Antibody side chains at a Multiubiquitin surface

A surface that mixes acidic and hydrophobic side chains poses a chemical problem: a binder must cover the nonpolar groups without stripping water from charges it cannot pair. This site on Multiubiquitin presents such a mixture across strands, a helix and loops.

The target sequence, which may be a single domain: MTEIASPHISTPRIMVLKVQPGTPPFRIVEIDGEMVCEATGITDVLQVAAVCGITVRDLDDPDVVRWVGGDKFTWLPH

The starting antibody Fv: VH: EVQLVESGAEVKKPGSSVKVSCKASGGIFSKFVISWVRQAPGQGLEWMGRIAVVFGTTRYAQKFQGRVTITADESTSTAYMELSSLRSEDTAVYYCARGKGMSITPRWHYWGQGTTVTVSS VL: QSALTQPASVSGSLGQSVTISCTGTSSNIGGGNPVSWYQQHPGKAPNLMIYDTNRASGVSNRFSGSKSGNTASLTISGLQAEDEADYYCSSRDSDLNAVFGGGTKLTVL

This is the structural model for those sequences.
Amino acid sequence: MTEIASPHISTPRIMVLKVQPGTPPFRIVEIDGEMVCEATGITDVLQVAAVCGITVRDLDDPDVVRWVGGDKFTWLPH
Amino acid sequence: EVQLVESGAEVKKPGSSVKVSCKASGGIFSKFVISWVRQAPGQGLEWMGRIAVVFGTTRYAQKFQGRVTITADESTSTAYMELSSLRSEDTAVYYCARGKGMSITPRWHYWGQGTTVTVSS
Amino acid sequence: QSALTQPASVSGSLGQSVTISCTGTSSNIGGGNPVSWYQQHPGKAPNLMIYDTNRASGVSNRFSGSKSGNTASLTISGLQAEDEADYYCSSRDSDLNAVFGGGTKLTVL
Repeated sequence: MTEIASPHISTPRIMVLKVQPGTPPFRIVEIDGEMVCEATGITDVLQVAAVCGITVRDLDDPDVVRWVGGDKFTWLPH
Repeated sequence: EVQLVESGAEVKKPGSSVKVSCKASGGIFSKFVISWVRQAPGQGLEWMGRIAVVFGTTRYAQKFQGRVTITADESTSTAYMELSSLRSEDTAVYYCARGKGMSITPRWHYWGQGTTVTVSS
Repeated sequence: QSALTQPASVSGSLGQSVTISCTGTSSNIGGGNPVSWYQQHPGKAPNLMIYDTNRASGVSNRFSGSKSGNTASLTISGLQAEDEADYYCSSRDSDLNAVFGGGTKLTVL
């Protein structure tokens, strides 16, 4: 009897919150629900992922990163 | 076991600088966010700033901007807080503190024992 | 002048309940930022009691925290002599700086 593994339920470990005012404007990055840095660009998001041992093959992969209140190109307030 | 051990008490003259150390154990130091909080005699707690060790990034309370420098040395697992241009009102107990994980939230599970700095002529 | 306002002192008798308030503005507590509570006995470092609405590890269920609008509250039920201490609230402001209340001295009668 071949045992079927449970469906993989993937919650993204990385969440990038909406742009906040600052000098410069920034987005809070959460890792596993914890606020860990104030990112000012995608390079900072990639650095946080690397430090946390998270492989990011694609910043648009919803199993890896959830973007809230704007996409990966949104770094200025409205 | 998690510990934050601070350097010993200091007596300083006005106009000088003090550098307090905080040796951290019980985890991966590069992932720590170390805050510095002071308390003048009979007064409340006052946050001075923090360092996110892995990123080397700092944030300072406006009151201390320009006088405080927070650094970390990964090779010794030690954070430092240096306060320059000391005045009598800088007399206080200086604490280092950190939370669990890499959080920048002001939620500090672990505190150093405090370093008394006395500024007098 | 503290960013968060606490009463300077509160008191209660053994076995009673007390509530310590912590009032901020829309730039900190009112902006949805979490609130933590610390207990400090004389000569000792602060000890984390409550973060958000959660008790820190090893903290008695006699301690509870709540938040509504600009105000957070720490409630201590079944007062005991060892509860006599200073209590501080903290939160984060819109600039991501930590802020503290001025502290409240709790006297157990």

All structures and binding effects described here come from computation, and none is measured. The prefixes H: and L: mark the antibody's heavy and light chains, and unprefixed residues belong to the target. Numbering is sequential along each chain. Each mutant is built on and compared with the baseline, the best design so far.

Q: What does H:Arg50→Glu + H:Ser103→Ala do to the starting design?

A: Predicted affinity decreases sharply, so the baseline stands. H:Arg50 in CDR-H2 forms a salt bridge with Glu38, and H:Ser103 in CDR-H3 hydrogen-bonds to Glu34. The mutant cannot be placed reliably on the target. Glutamate probably repels Glu38, and alanine lacks the hydroxyl, but their effects cannot be separated.

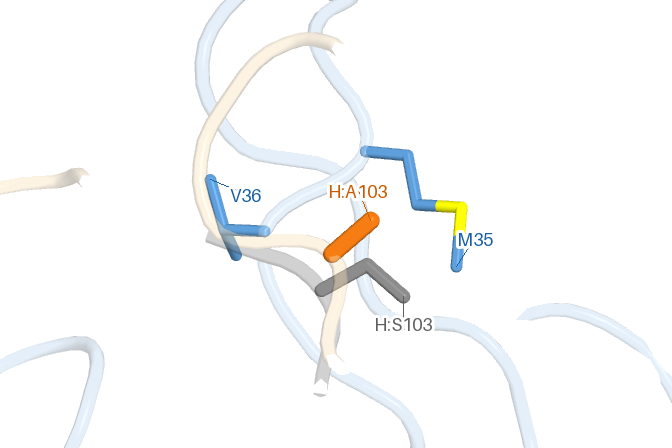
H:Ser103→Ala near Met35 and Val36, with the old binder overlaid on the new pose, the old side chain gray, the new one orange and target residues blue. Each close-up shows one of several predicted models, with close polar atoms joined by dashes; the text counts only contacts that most of the models share.

Q: How does L:Asp95→Asn fare?

A: It ranks about the same and is not kept. Neither side chain at this CDR-L3 position maintains contact with the target, which may be why removing the charge matters little.

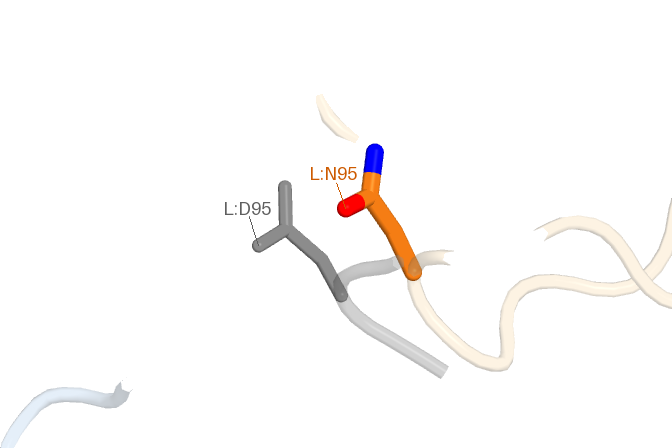
L:Asp95→Asn, with no target residue close enough to draw.

Q: What follows from H:Ala52→Val + L:Leu96→Tyr?

A: Predicted affinity increases greatly, and this mutant becomes the baseline. In CDR-H2, H:Val52 grazes Val36 and Cys37, where alanine has no lasting contact. In CDR-L3, L:Tyr96 retains leucine's packing against Phe26 and Ile28, gives up Glu38, and adds Gln20 and Met35. Elsewhere, H:Val54 gains Gln47, H:Phe55 gains Asp44, H:Met102 trades Val51 for Val48, and H:Ile104 loses Val36. The larger side chains plausibly fill the interface better, though neither can take sole credit.

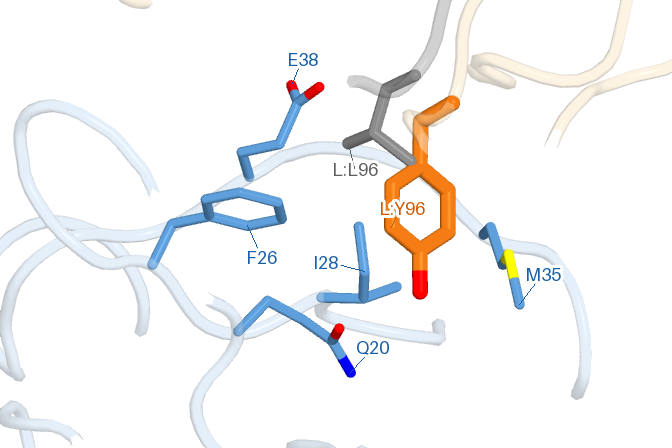
L:Leu96→Tyr among Gln20, Phe26, Ile28, Met35 and Glu38.

Q: What is the effect of H:Thr105→Pro?

A: By the model, this mutant is far less likely to bind, and it is set aside. In the baseline, H:Thr105 of CDR-H3 hydrogen-bonds to Glu34; with proline, no dependable binding arrangement emerges. Proline removes both the hydroxyl and the backbone NH and restricts the loop, so lost bonding or altered shape could be responsible.

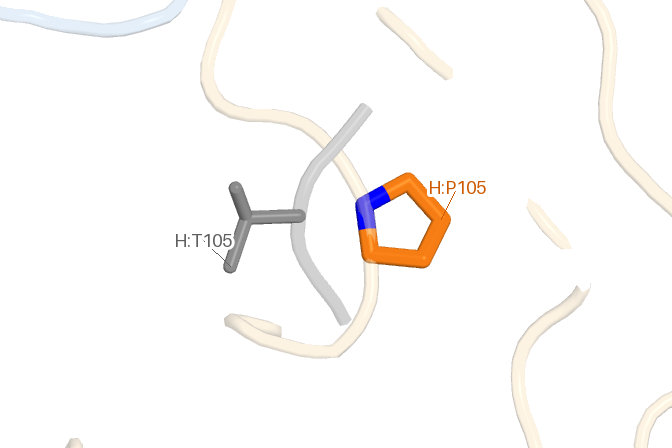
H:Thr105→Pro, with the old binder overlaid on the new pose and no target residue near enough to draw.

Q: How does H:Lys31→Pro + H:Arg107→Leu compare?

A: It ranks far worse, leaving the baseline unchanged. H:Lys31 in CDR-H1 rests against Val51, while H:Arg107 in CDR-H3 forms a salt bridge with Glu34. The mutant's position on the target is uncertain. Leucine cannot pair with a carboxylate, and proline may also distort CDR-H1.

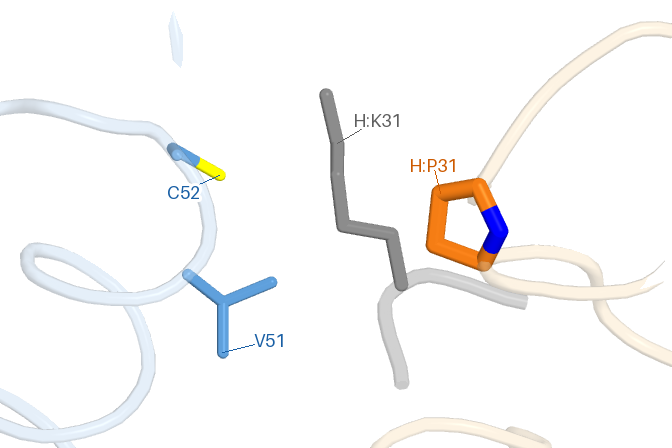
H:Lys31→Pro beside Val51 and Cys52.

Q: What happens with H:Val52→Ala + H:Arg59→Glu?

A: The pair is predicted to diminish binding severely and is dropped. Alanine loses valine's light touch on Val36 and Cys37, and the salt bridge from H:Arg59 in CDR-H2 to Glu38 disappears. Neither new residue holds a target contact, and the antibody sits differently. Charge reversal beside Glu38 is a likely contributor.

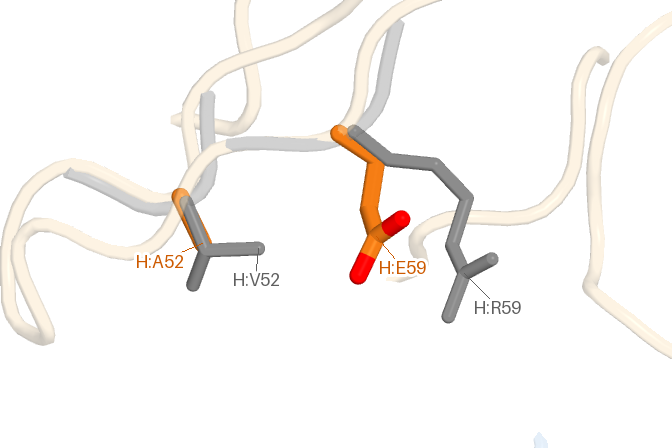
H:Val52→Ala + H:Arg59→Glu, with the old binder overlaid on the new pose and no target residue within drawing range.

Q: Where does H:Met102→Trp + L:Tyr96→His rank?

A: It ranks far worse than the baseline, which stays. In CDR-H3, tryptophan keeps methionine's contacts with Val36 and Val48, adds Val51 and Cys52, and hydrogen-bonds to the Val36 backbone. Histidine, however, retains only Phe26, losing Gln20, Ile28 and Met35, and H:Val54 loses Gln47. The smaller, more polar ring may cover its patch poorly, or tryptophan's bulk may displace its neighbours. Added contacts at one position do not guarantee a better design.

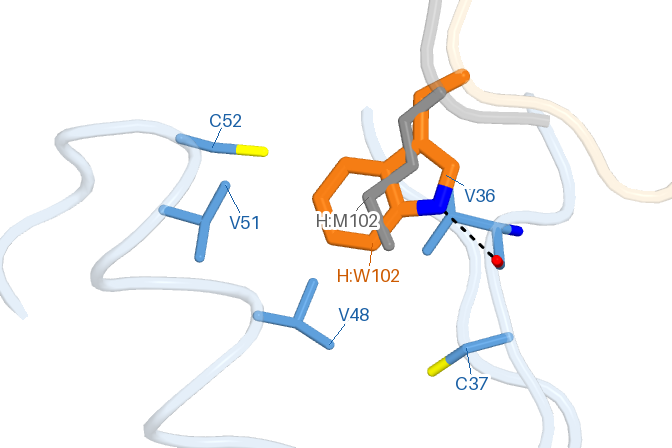
H:Met102→Trp among Val36, Cys37, Val48, Val51 and Cys52.

Q: What does H:Met102→Pro + H:Arg107→Lys do?

A: Predicted affinity decreases, so neither substitution is kept. Lysine preserves the salt bridge with Glu34. Proline keeps Val36 but touches Cys52 in place of Val48, and H:Phe55 also loses Val48. Uncovering that helix residue may be the cost, although lysine could also be a poorer partner than arginine.

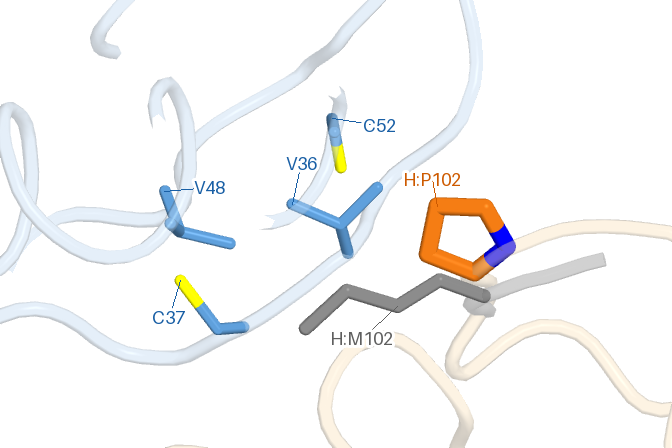
H:Met102→Pro with Val36, Cys37, Val48 and Cys52.

Q: What comes of H:Ser30→Ala?

A: Predicted affinity is essentially unchanged, and serine stays. Both residues merely brush Val51 from CDR-H1, suggesting that the hydroxyl contributes little.

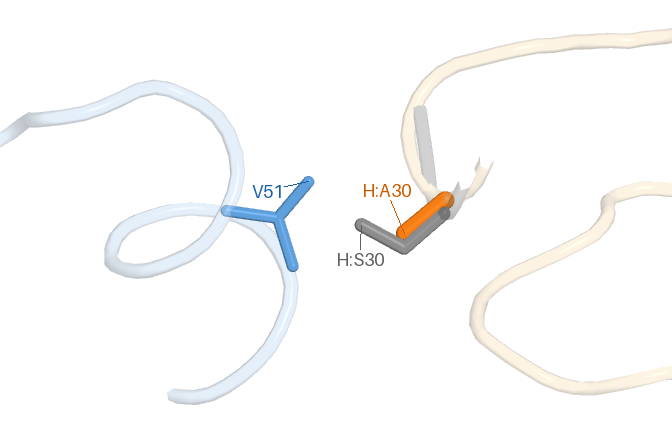
H:Ser30→Ala beside Val51.

Q: How does H:Ser103→Arg + H:Ile104→Thr fare?

A: The model makes this mutant much less likely to bind, so the baseline holds. Arginine still lies against Glu34 and replaces serine's hydrogen bond with a salt bridge. Threonine still packs against Met35 and bonds to its backbone, but isoleucine's bond is specifically backbone to backbone. Meanwhile H:Met102 loses Val48, and L:Tyr96 loses Gln20 and Phe26. This stretch of CDR-H3 may need a precise fit against the strand that an extra charge pair cannot replace.

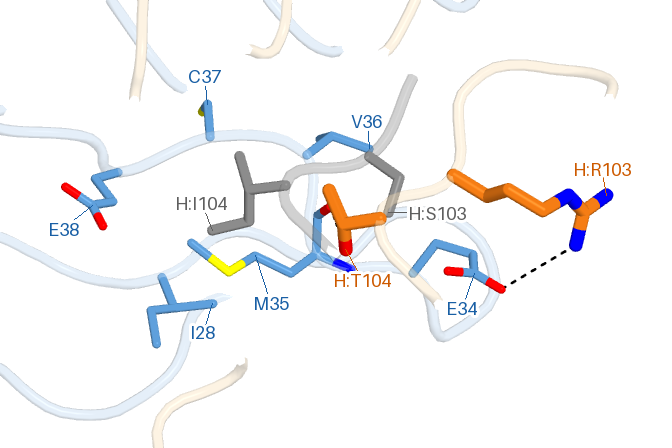
H:Ser103→Arg + H:Ile104→Thr near Ile28 and the stretch from Glu34 to Glu38.

Q: What is the effect of H:Phe55→Met?

A: It is predicted to boost binding and joins the baseline. Methionine at this CDR-H2 position keeps the ring's contacts with Cys37, Asp44 and Gln47 but loses Val48. H:Val52 now packs against Cys37, and the H:Val54 backbone hydrogen-bonds to Gln47. A less bulky hydrophobic side chain may let the loop settle closer.

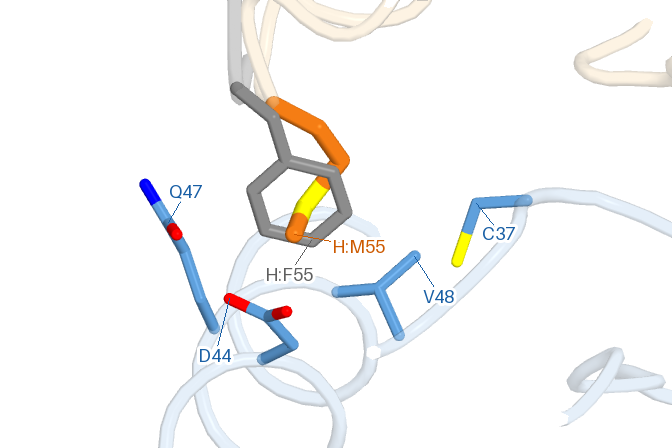
H:Phe55→Met among Cys37, Asp44, Gln47 and Val48.

Q: How does H:Val54→Ile + H:Met102→Pro compare?

A: It ranks worse and is not carried forward. Isoleucine reproduces valine's backbone bond to Gln47 and its packing with Gln47 and Val51. Proline keeps Val36 but loses Val48, and H:Val52 loses Cys37. Both mutants carrying H:Pro102 give up Val48, which casts suspicion on proline without isolating it.

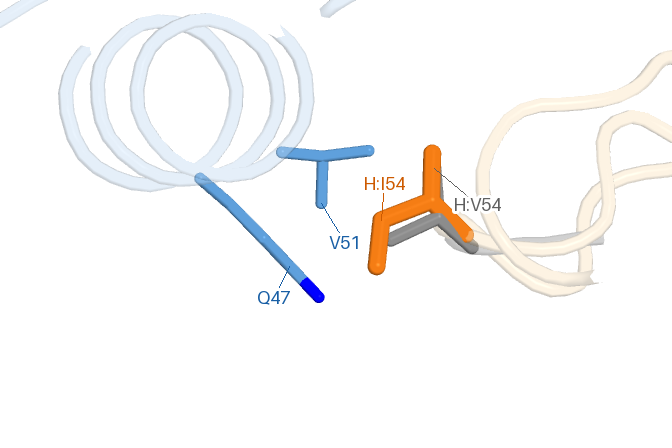
H:Val54→Ile beside Gln47 and Val51.

Q: What follows from H:Arg50→Gln + H:Val52→Phe?

A: Predicted affinity decreases steeply, and the baseline remains. Glutamine forfeits the Glu38 salt bridge and finds no stable partner. Phenylalanine contacts Cys37 as valine does, but its surroundings rearrange: H:Met55 loses Cys37, H:Val54 loses its packing with Gln47, H:Ile104 gains Cys37, and H:Thr105 exchanges its Glu34 hydrogen bond for contact with Met35. Lost charge and crowding by the ring are both plausible causes.

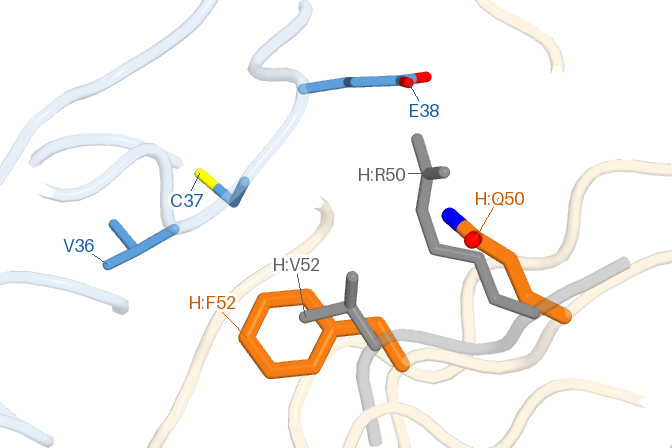
H:Arg50→Gln + H:Val52→Phe near Val36, Cys37 and Glu38.

Q: What happens with H:Met55→Leu + L:Tyr96→Phe?

A: This mutant is more likely to bind, by the model, and becomes the baseline. Leucine keeps Cys37, Asp44 and Gln47 and also reaches Val48. Phenylalanine keeps tyrosine's contacts with Gln20, Phe26, Ile28 and Met35, so the hydroxyl appears dispensable. H:Lys31 gains Cys52, while H:Val54 loses both its bond and its packing with Gln47. Better nonpolar fit may outweigh those losses, but either substitution could supply it.

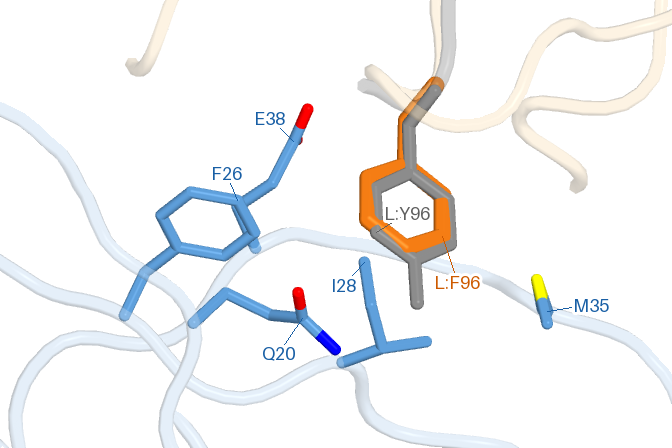
L:Tyr96→Phe among Gln20, Phe26, Ile28, Met35 and Glu38.

Q: Where does H:Val52→Ile + H:Met102→Leu rank?

A: It ranks about level with the baseline, which is retained. Isoleucine keeps Cys37, and leucine keeps Val36 and Val48 while adding Cys52, which H:Lys31 loses. Together, these similar hydrophobic side chains seem to do much the same job as the ones they replace.

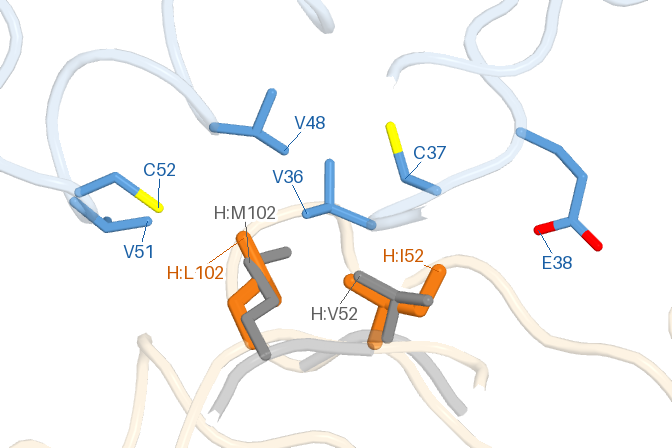
H:Val52→Ile + H:Met102→Leu with Val36, Cys37, Glu38, Val48, Val51 and Cys52.

The best design overall carries H:Ala52→Val + H:Phe55→Leu + L:Leu96→Phe. It ranks far better than the start, and its interface is predicted with confidence.

Its sequence: VH: EVQLVESGAEVKKPGSSVKVSCKASGGIFSKFVISWVRQAPGQGLEWMGRIVVVLGTTRYAQKFQGRVTITADESTSTAYMELSSLRSEDTAVYYCARGKGMSITPRWHYWGQGTTVTVSS VL: QSALTQPASVSGSLGQSVTISCTGTSSNIGGGNPVSWYQQHPGKAPNLMIYDTNRASGVSNRFSGSKSGNTASLTISGLQAEDEADYYCSSRDSDFNAVFGGGTKLTVL

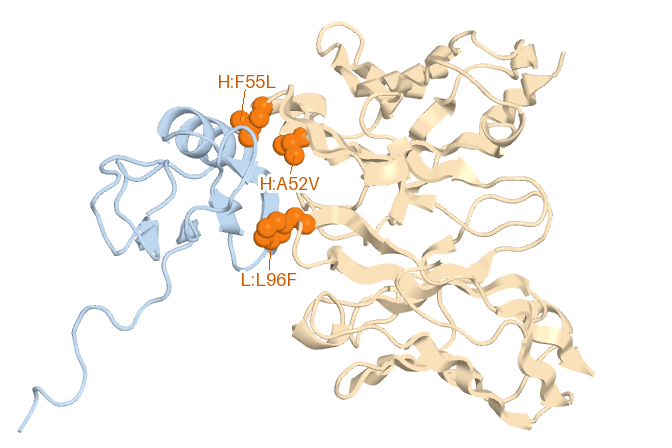
The whole final complex, with the target pale blue, the binder pale orange and side chains that differ from the start as orange spheres.

For this target, the predictions favor partners for both strand glutamates: H:Arg50 and H:Arg59 for Glu38, and H:Ser103, H:Thr105 and H:Arg107 for Glu34. Between these anchors, H:Ile104 pairs backbone to backbone with Met35.

They also favor hydrophobic side chains of fitting size. That means valine or perhaps isoleucine at H:52 against Cys37, leucine or methionine over phenylalanine at H:55 between strand and helix, and methionine or perhaps leucine at H:102 across Val36 and Val48. At L:96, a phenylalanine or tyrosine ring covers Gln20, Phe26, Ile28 and Met35.

The clearest single substitution to avoid is proline at H:105. On the evidence of paired substitutions, the predictions also disfavor removing or reversing the arginine charges, large rings at H:52 or H:102, proline at H:31 or H:102, histidine at L:96, and arginine at H:103 together with threonine at H:104.